The binder covers a mostly helical surface of a bacterial holo-[acyl-carrier-protein] synthase, where aromatic and aliphatic side chains lie among lysines and arginines. The binder is a 63-residue miniprotein that meets this surface with its second helix, its second strand and nearby loops. All structures and binding effects here are computed, and none has been measured.

Target sequence: MKAWTTMIIGIGTDIIEIERIAKSHRQYGNKFLTRIFTQEEIRYAMAKKNPYPSLAVRFAAKEALIKATREGKFHNFDWLEAAIDTQNNGVPHFRFQNALARFLENATVHVSLSHSQHYAAATVVIEKI

Starting binder: SEASEAERERDRERIRRKLDELRSAEPGDRPYRFEVDGETLEARSTREYIVLLEVALEVLDDQ

Predicted structure:
């Protein structure tokens, strides 16, 4: 038996100004946040002195994920079906639920997050055996 | 007031039309601007723009 081979079936990246997330939160409050972020994600970000880098990078991660799934033509993306979970070691990891979880059940999804003072970025790679 | 409600109803209609348009279109990474209730909504992607319009519509419906 040959060693297994993985294929990259999608890649996506996204960059966003952190201030755009902050502005939307100032304008619309919790109505904005709860459309995009799970309660766990909000709780994590709001525990920080400045929550906006954490919120912005999670937004970028979900945008990057959408871009990475386009080749598979996933329909009806719901922002709340994906969440970034930071394990005890601080490494970001996606959790999925509902239709998105079923779509990705046989794939490995990698995510990398970064931010500077003003910008947040995320890259997502989807692999399948 | 009746004038303010008329303005809100016009804004709701504008938002509904834009949402229908965006939901039918191919998503993209491009700037969007929308003026409602004296505020400017700015977005960089179709999906971000849809979220902001849905929230704006919800706020107008609560008034």
């Amino acid at each position: 038996m040959k060693a297994w081979t993985t294929m990259i079936i999608g890649i996506g990246t996204d960059i966003i100004e952190i201030e755009r997330i902050a502005k939307s939160h100032r304008q619309y409050g919790n109505k904005f946040l709860t459309r995009i972020f799970t309660q766990e994600e909000i709780r994590y970000a709001m525990a920080k002195k400045n929550p906006y880098p954490s919120l912005a990078v999670r937004f970028a991660a979900k945008e990057a994920l959408i871009k990475a799934t386009r080749e598979g033509k996933f329909h009806n993306f719901d922002w709340l079906e994906a969440a970034i979970d930071t394990q005890n070691n601080g490494v970001p990891h996606f959790r999925f639920q509902n239709a998105l979880a079923r779509f990705l059940e046989n794939a490995t999804v990698h995510v990398s997050l970064s931010h500077s003072q003003h910008y947040a970025a995320a890259t997502v790679v989807i692999e399948k055996i | 007031s009746e004038a303010s409600e008329a303005e809100r109803e016009r804004d709701r209609e504008r938002i509904r039309r834009k949402l229908d348009e965006l939901r039918s279109a191919e998503p993209g990474d491009r700037p969007y601007r929308f003026e409602v209730d004296g505020e400017t909504l700015e977005a960089r992607s179709t999906r971000e723009y849809i979220v902001l319009l849905e929230v704006a519509l919800e706020v107008l419906d609560d008034q």

Each candidate makes substitutions in the running best, which is initially the starting binder.

Rank alanine 43 to aspartate plus glutamate 54 to alanine against the running best: which binds more strongly?

Result: The running best is predicted to bind far more strongly. The candidate cannot be placed reliably on the target. Binder Ala43, on the second strand, only grazes target Arg20, while helical Glu54 forms a salt bridge with target Arg35. Losing that bridge may matter, but neither substitution is tested alone.

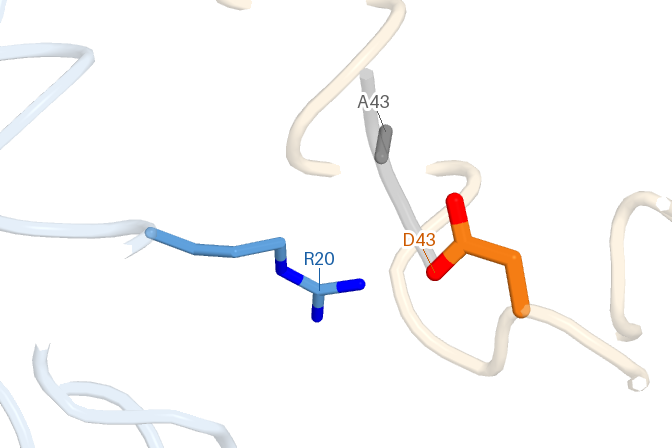
Alanine 43 to aspartate near target Arg20, laid onto the earlier pose, with the old side chain gray, the new one orange and target residues blue. Here and below, any dashes link polar atoms that lie close in one sampled model; the text follows the consensus of the predictions, so the two can differ.

Does arginine 44 to threonine improve complementarity at the interface?

Result: Yes, predicted binding improves greatly, and this becomes the running best. The binder's loop arginine lies against target Arg20, pairing like charges. Threonine keeps the contact and adds a hydrogen bond. Relief of repulsion probably helps, even though binder Asp29 loses its salt bridge to target Lys67.

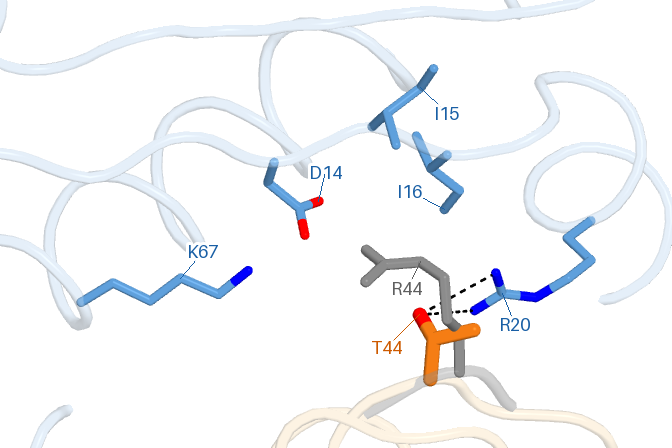
Arginine 44 to threonine, with target Asp14, Arg20 and Lys67.

What's the verdict on alanine 3 to arginine plus threonine 44 to arginine?

Result: Unfavourable, with far weaker predicted binding. Position 3, in the first helix, makes no lasting contact either way. Binder Arg44 forms a salt bridge with target Asp14 but again puts positive charge beside target Arg20. Given the previous candidate, this reversal is the likely cause.

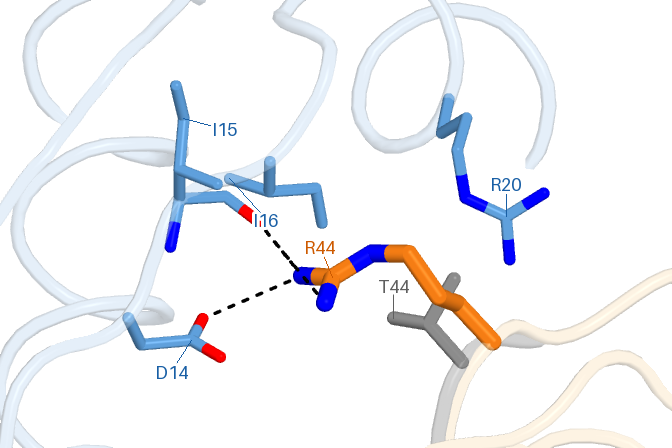
Threonine 44 to arginine, with target Asp14, Ile15, Ile16 and Arg20.

Say whether leucine 41 to isoleucine plus alanine 56 to leucine hurts or helps binding.

Result: The pair hurts predicted binding badly. Binder Leu41 on the strand and Ala56 on the helix both rest against target Tyr28, whereas their replacements hardly reach it. Different branching or extra bulk may spoil the fit around that ring.

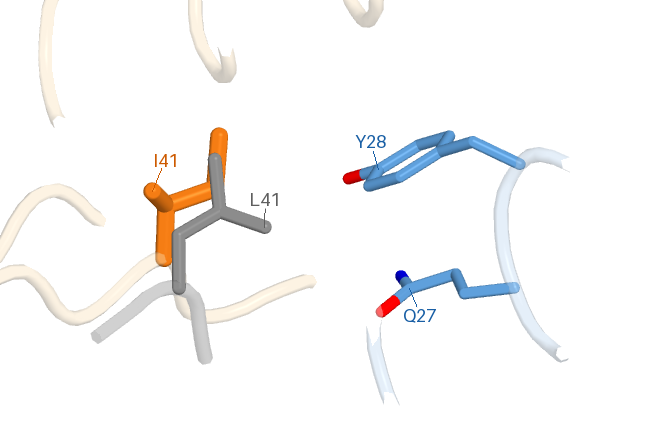
Leucine 41 to isoleucine, with target Gln27 and Tyr28.

Evaluate arginine 47 to glutamate, leucine 52 to phenylalanine and glutamate 54 to lysine: better binder, worse binder, or equivalent?

Result: A worse binder, by prediction. In the second helix, Glu47 trades a salt bridge with target Glu63 for one with Arg70 and loses contact with target Phe77 and Trp79. Binder Phe52 extends its contacts from target Phe32 to Ser24 and Phe59. Binder Lys54 replaces attraction to target Arg35 with repulsion. The charge reversals plausibly outweigh the added packing.

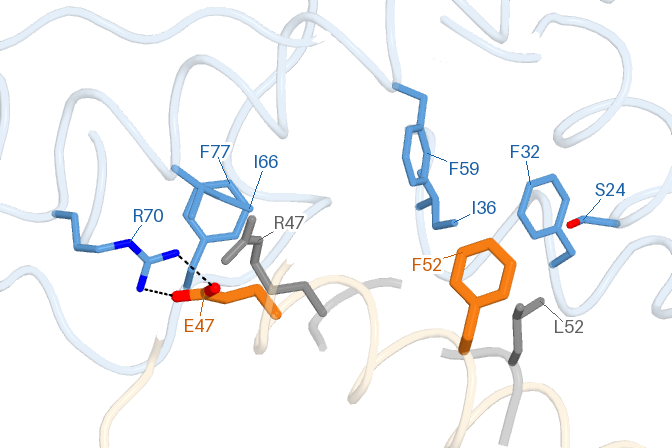
Arginine 47 to glutamate and leucine 52 to phenylalanine, with target Phe32, Phe59, Ile66 and Arg70.

Which binds more strongly, the running best or a candidate with glutamate 39 to lysine and valine 55 to alanine?

Result: The candidate is predicted to be stronger, and both substitutions carry forward. Strand position 39 touches target Gln27 before and after. Helical Ala55 keeps valine's contacts with target Tyr28 and Lys31 but gives up Arg35, and binder Leu52 now reaches target Tyr28. A smaller side chain may let the helix settle, though the credit cannot be divided.

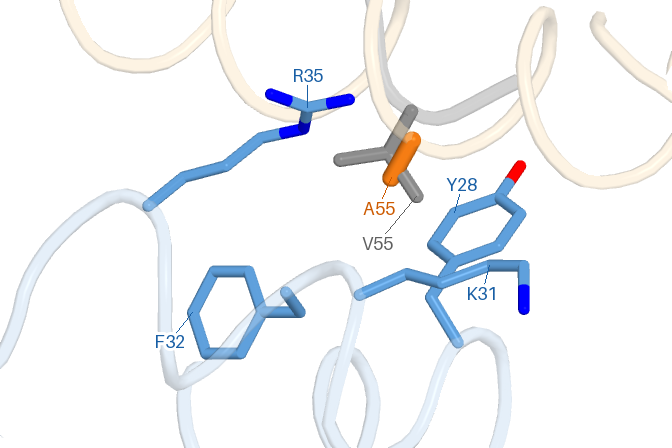
Valine 55 to alanine, with target Tyr28, Lys31, Phe32 and Arg35.

Do glutamate 26 to lysine and alanine 55 to arginine improve the fit to the target?

Result: No, predicted binding worsens sharply, and no dependable pose emerges. The binder's loop residue Glu26 has no stable contact to lose. Arginine at 55 would bring bulk and positive charge to the spot beside target Tyr28 and Lys31, making it the likelier cause.

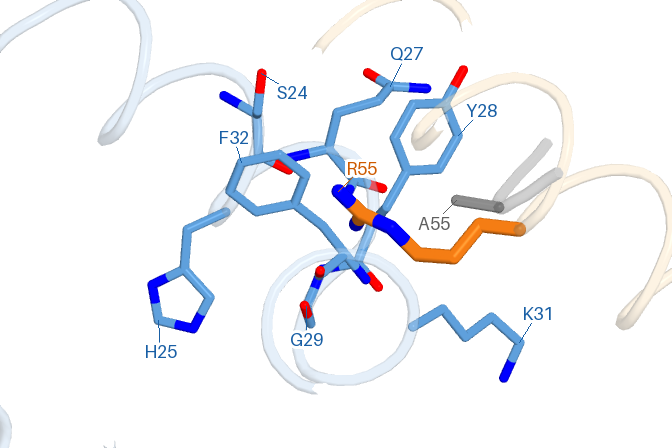
Alanine 55 to arginine, laid onto the earlier pose, with target Tyr28, Lys31 and Phe32.

What's the verdict on arginine 47 to phenylalanine plus valine 51 to arginine?

Result: Strongly unfavourable in the prediction, with the binder's placement uncertain. Phenylalanine cannot replace binder Arg47's salt bridge to target Glu63. Binder Val51 nestles among target Phe32, Arg35, Ile36 and Trp79, a largely hydrophobic site that probably suits a long, charged side chain poorly.

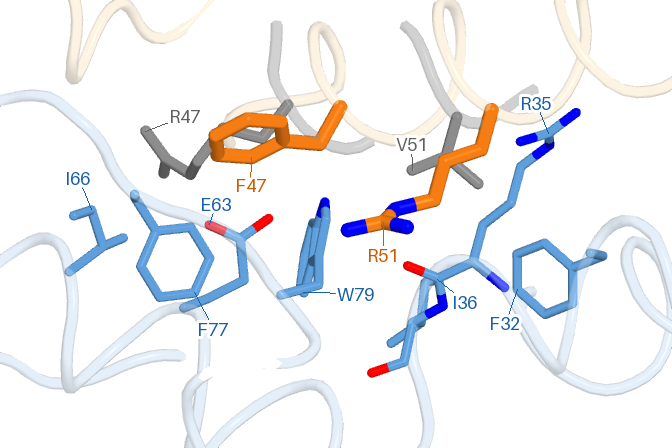
Valine 51 to arginine and arginine 47 to phenylalanine, laid onto the earlier pose, with target Phe32, Ile36, Glu63 and Trp79.

Do glutamate 42 to aspartate, alanine 43 to glutamate and alanine 56 to asparagine hurt or help?

Result: They hurt predicted binding severely, leaving no trustworthy pose. The binder's original strand residues, Glu42 and Ala43, merely brush target Arg20. Asparagine would put a larger, polar group where binder Ala56 meets target Tyr28, though any of these substitutions could be responsible.

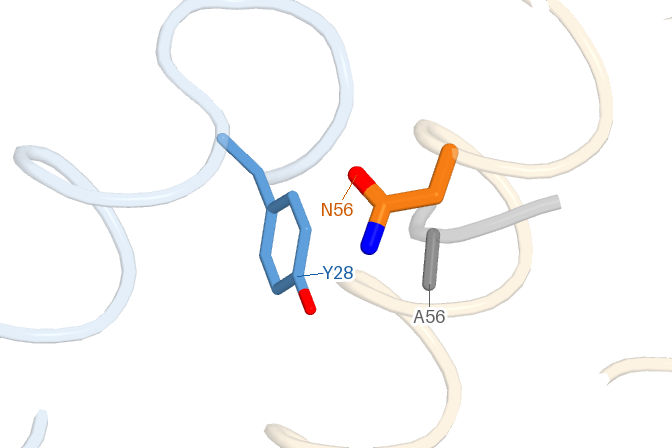
Alanine 56 to asparagine, laid onto the earlier pose, with target Tyr28.

Evaluate glycine 28 to lysine, tyrosine 49 to methionine and valine 59 to glutamate: better, worse, or equivalent?

Result: A better binder, as modelled, and the new running best. Binder positions 28, in a loop, and 49, in the second helix, make no persistent contact before or after. Binder Glu59 retains valine's packing against target Tyr28 and Lys31 and adds a salt bridge to that lysine, a plausible source of the gain. On the strand, binder Thr40 gains backbone hydrogen bonds with target Lys23 and Gln27, and binder Lys39 reaches target Tyr28.

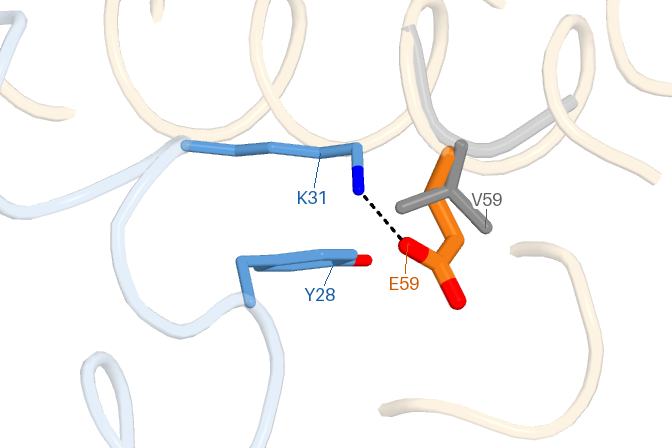
Valine 59 to glutamate, with target Tyr28 and Lys31.

Rank arginine 47 to alanine plus valine 51 to tyrosine against the running best: which is stronger?

Result: The running best is expected to be far stronger, and the candidate's position is unresolved. Alanine is too short to keep binder Arg47's contacts with target Glu63, Ile66 and Trp79. Tyrosine may overfill the site that binder Val51 occupies by target Phe32 and Ile36.

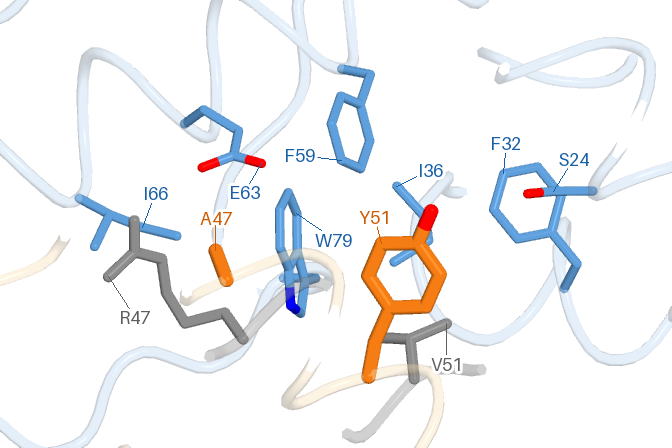
Valine 51 to tyrosine and arginine 47 to alanine, with target Phe32, Ile36, Glu63 and Trp79.

Do glutamate 48 to glutamine and alanine 56 to valine improve complementarity?

Result: No, computed binding is much weaker. The binder's helical Gln48 still touches target Phe59 and removes a like charge near target Glu63, but it forfeits the salt bridge to Arg20. Binder Val56 still meets target Tyr28, yet binder Thr40 loses its backbone hydrogen bonds. Lost charge pairing, added bulk or both could be at work.

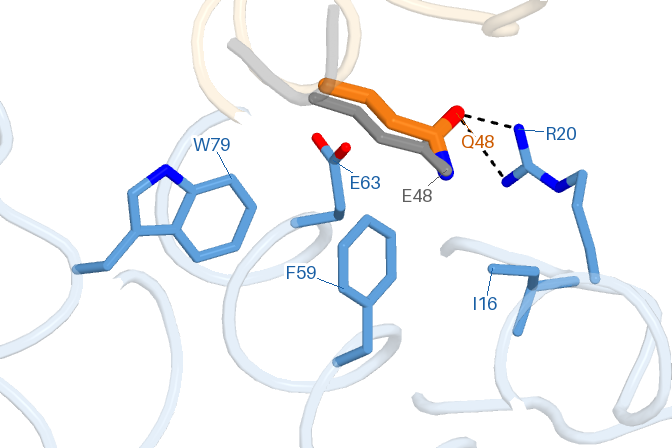
Glutamate 48 to glutamine, with target Arg20, Phe59 and Glu63.

What's the verdict on alanine 43 to glutamine plus alanine 55 to tyrosine?

Result: Very unfavourable for predicted binding, with no convincing placement. Binder Ala43 contributes little contact, so its role is unclear. A tyrosine ring may simply not fit where binder Ala55 meets target Tyr28 and Lys31.

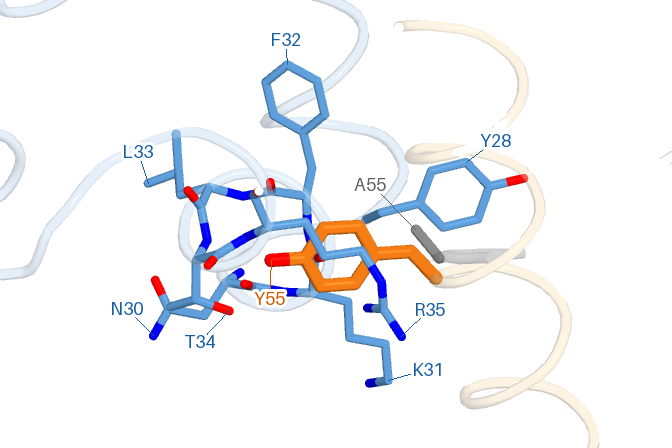
Alanine 55 to tyrosine, laid onto the earlier pose, with target Tyr28, Lys31, Phe32 and Arg35.

Say whether alanine 55 to methionine alone hurts or helps.

Result: It hurts predicted binding greatly. Methionine keeps alanine's contacts and also reaches target Phe32 and Arg35. However, binder Lys39 loses target Tyr28, and binder Thr40 loses its backbone hydrogen bonds. The extra bulk seems to ease the neighbouring strand off the target, so a side chain that touches more can still make a poorer interface.

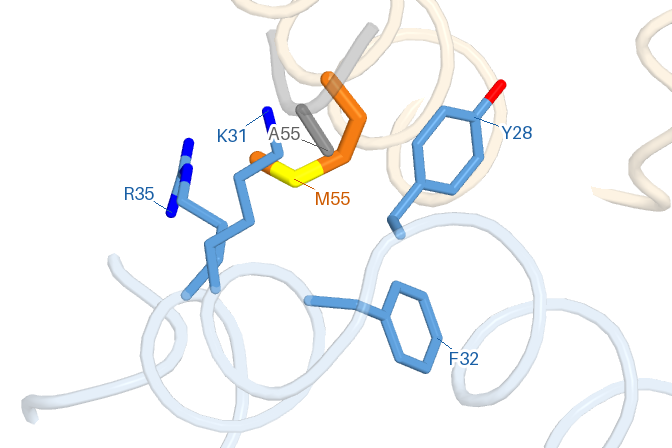
Alanine 55 to methionine, with target Tyr28, Lys31, Phe32 and Arg35.

Evaluate alanine 55 to methionine plus glutamate 59 to leucine: better, worse, or equivalent?

Result: A far worse binder in the model. The same strand contacts disappear, and binder Leu59 keeps target Tyr28 but loses Lys31, salt bridge included. Methionine alone already produces a large predicted loss, so leucine's share is unknown.

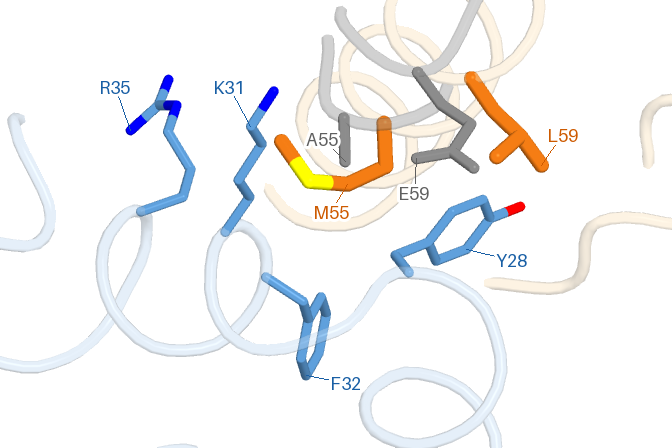
Alanine 55 to methionine and glutamate 59 to leucine, with target Tyr28, Lys31, Phe32 and Arg35.

Rank leucine 41 to tryptophan against the running best: which binds more strongly?

Result: The running best is predicted to be stronger. Tryptophan exchanges leucine's packing on target Tyr28 for a hydrogen bond. Binder Lys39 loses target Gln27 and Tyr28, and binder Thr40 loses its bond to target Lys23, suggesting that the large ring unsettles the strand.

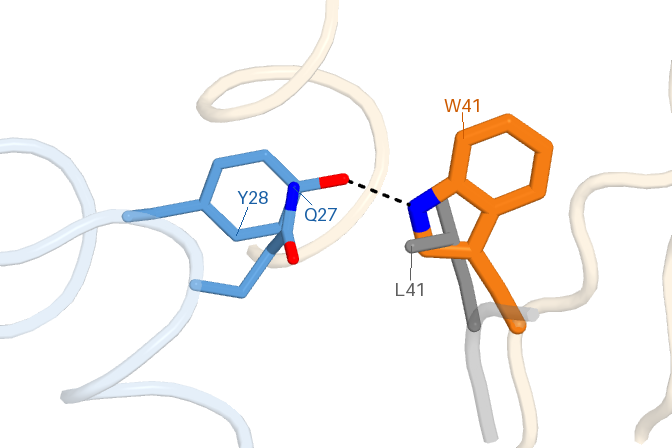
Leucine 41 to tryptophan, with target Gln27 and Tyr28.

The overall best design carries glycine 28 to lysine, glutamate 39 to lysine, arginine 44 to threonine, tyrosine 49 to methionine, valine 55 to alanine and valine 59 to glutamate. Its interface is modelled with confidence, and it is predicted to bind far better than the start.

Final binder: SEASEAERERDRERIRRKLDELRSAEPKDRPYRFEVDGKTLEATSTREMIVLLEAALEELDDQ

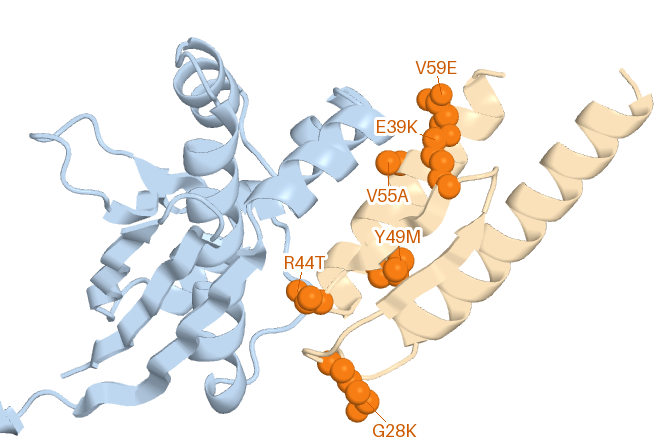
The final complex, with the target pale blue, the binder pale orange and side chains that differ from the start as orange spheres.

Against this target, the predictions favor compact hydrophobic side chains at the centre of the interface: binder Val51 and Leu52 against target Phe32, and binder Leu41, Ala55 and Ala56 around target Tyr28. They also favor a strand lying close enough for binder Thr40 to hydrogen bond with target Lys23 and Gln27.

Around that centre, they favor matched charges. Binder Glu48 pairs with target Arg20, Glu54 and Glu58 with target Arg35, and Glu59 and Asp62 with target Lys31. Binder Arg47 bridges to target Glu63 while lying against Ile66 and Trp79. At binder position 44, small, neutral threonine suits the neighbouring target Arg20.

The clearest things to avoid are arginine at binder position 44 and bulk at 41 or 55. Enlarging 51 or 56, or removing the native charge at 47, 48 or 54, also looks risky, although those substitutions appear only in combination with others.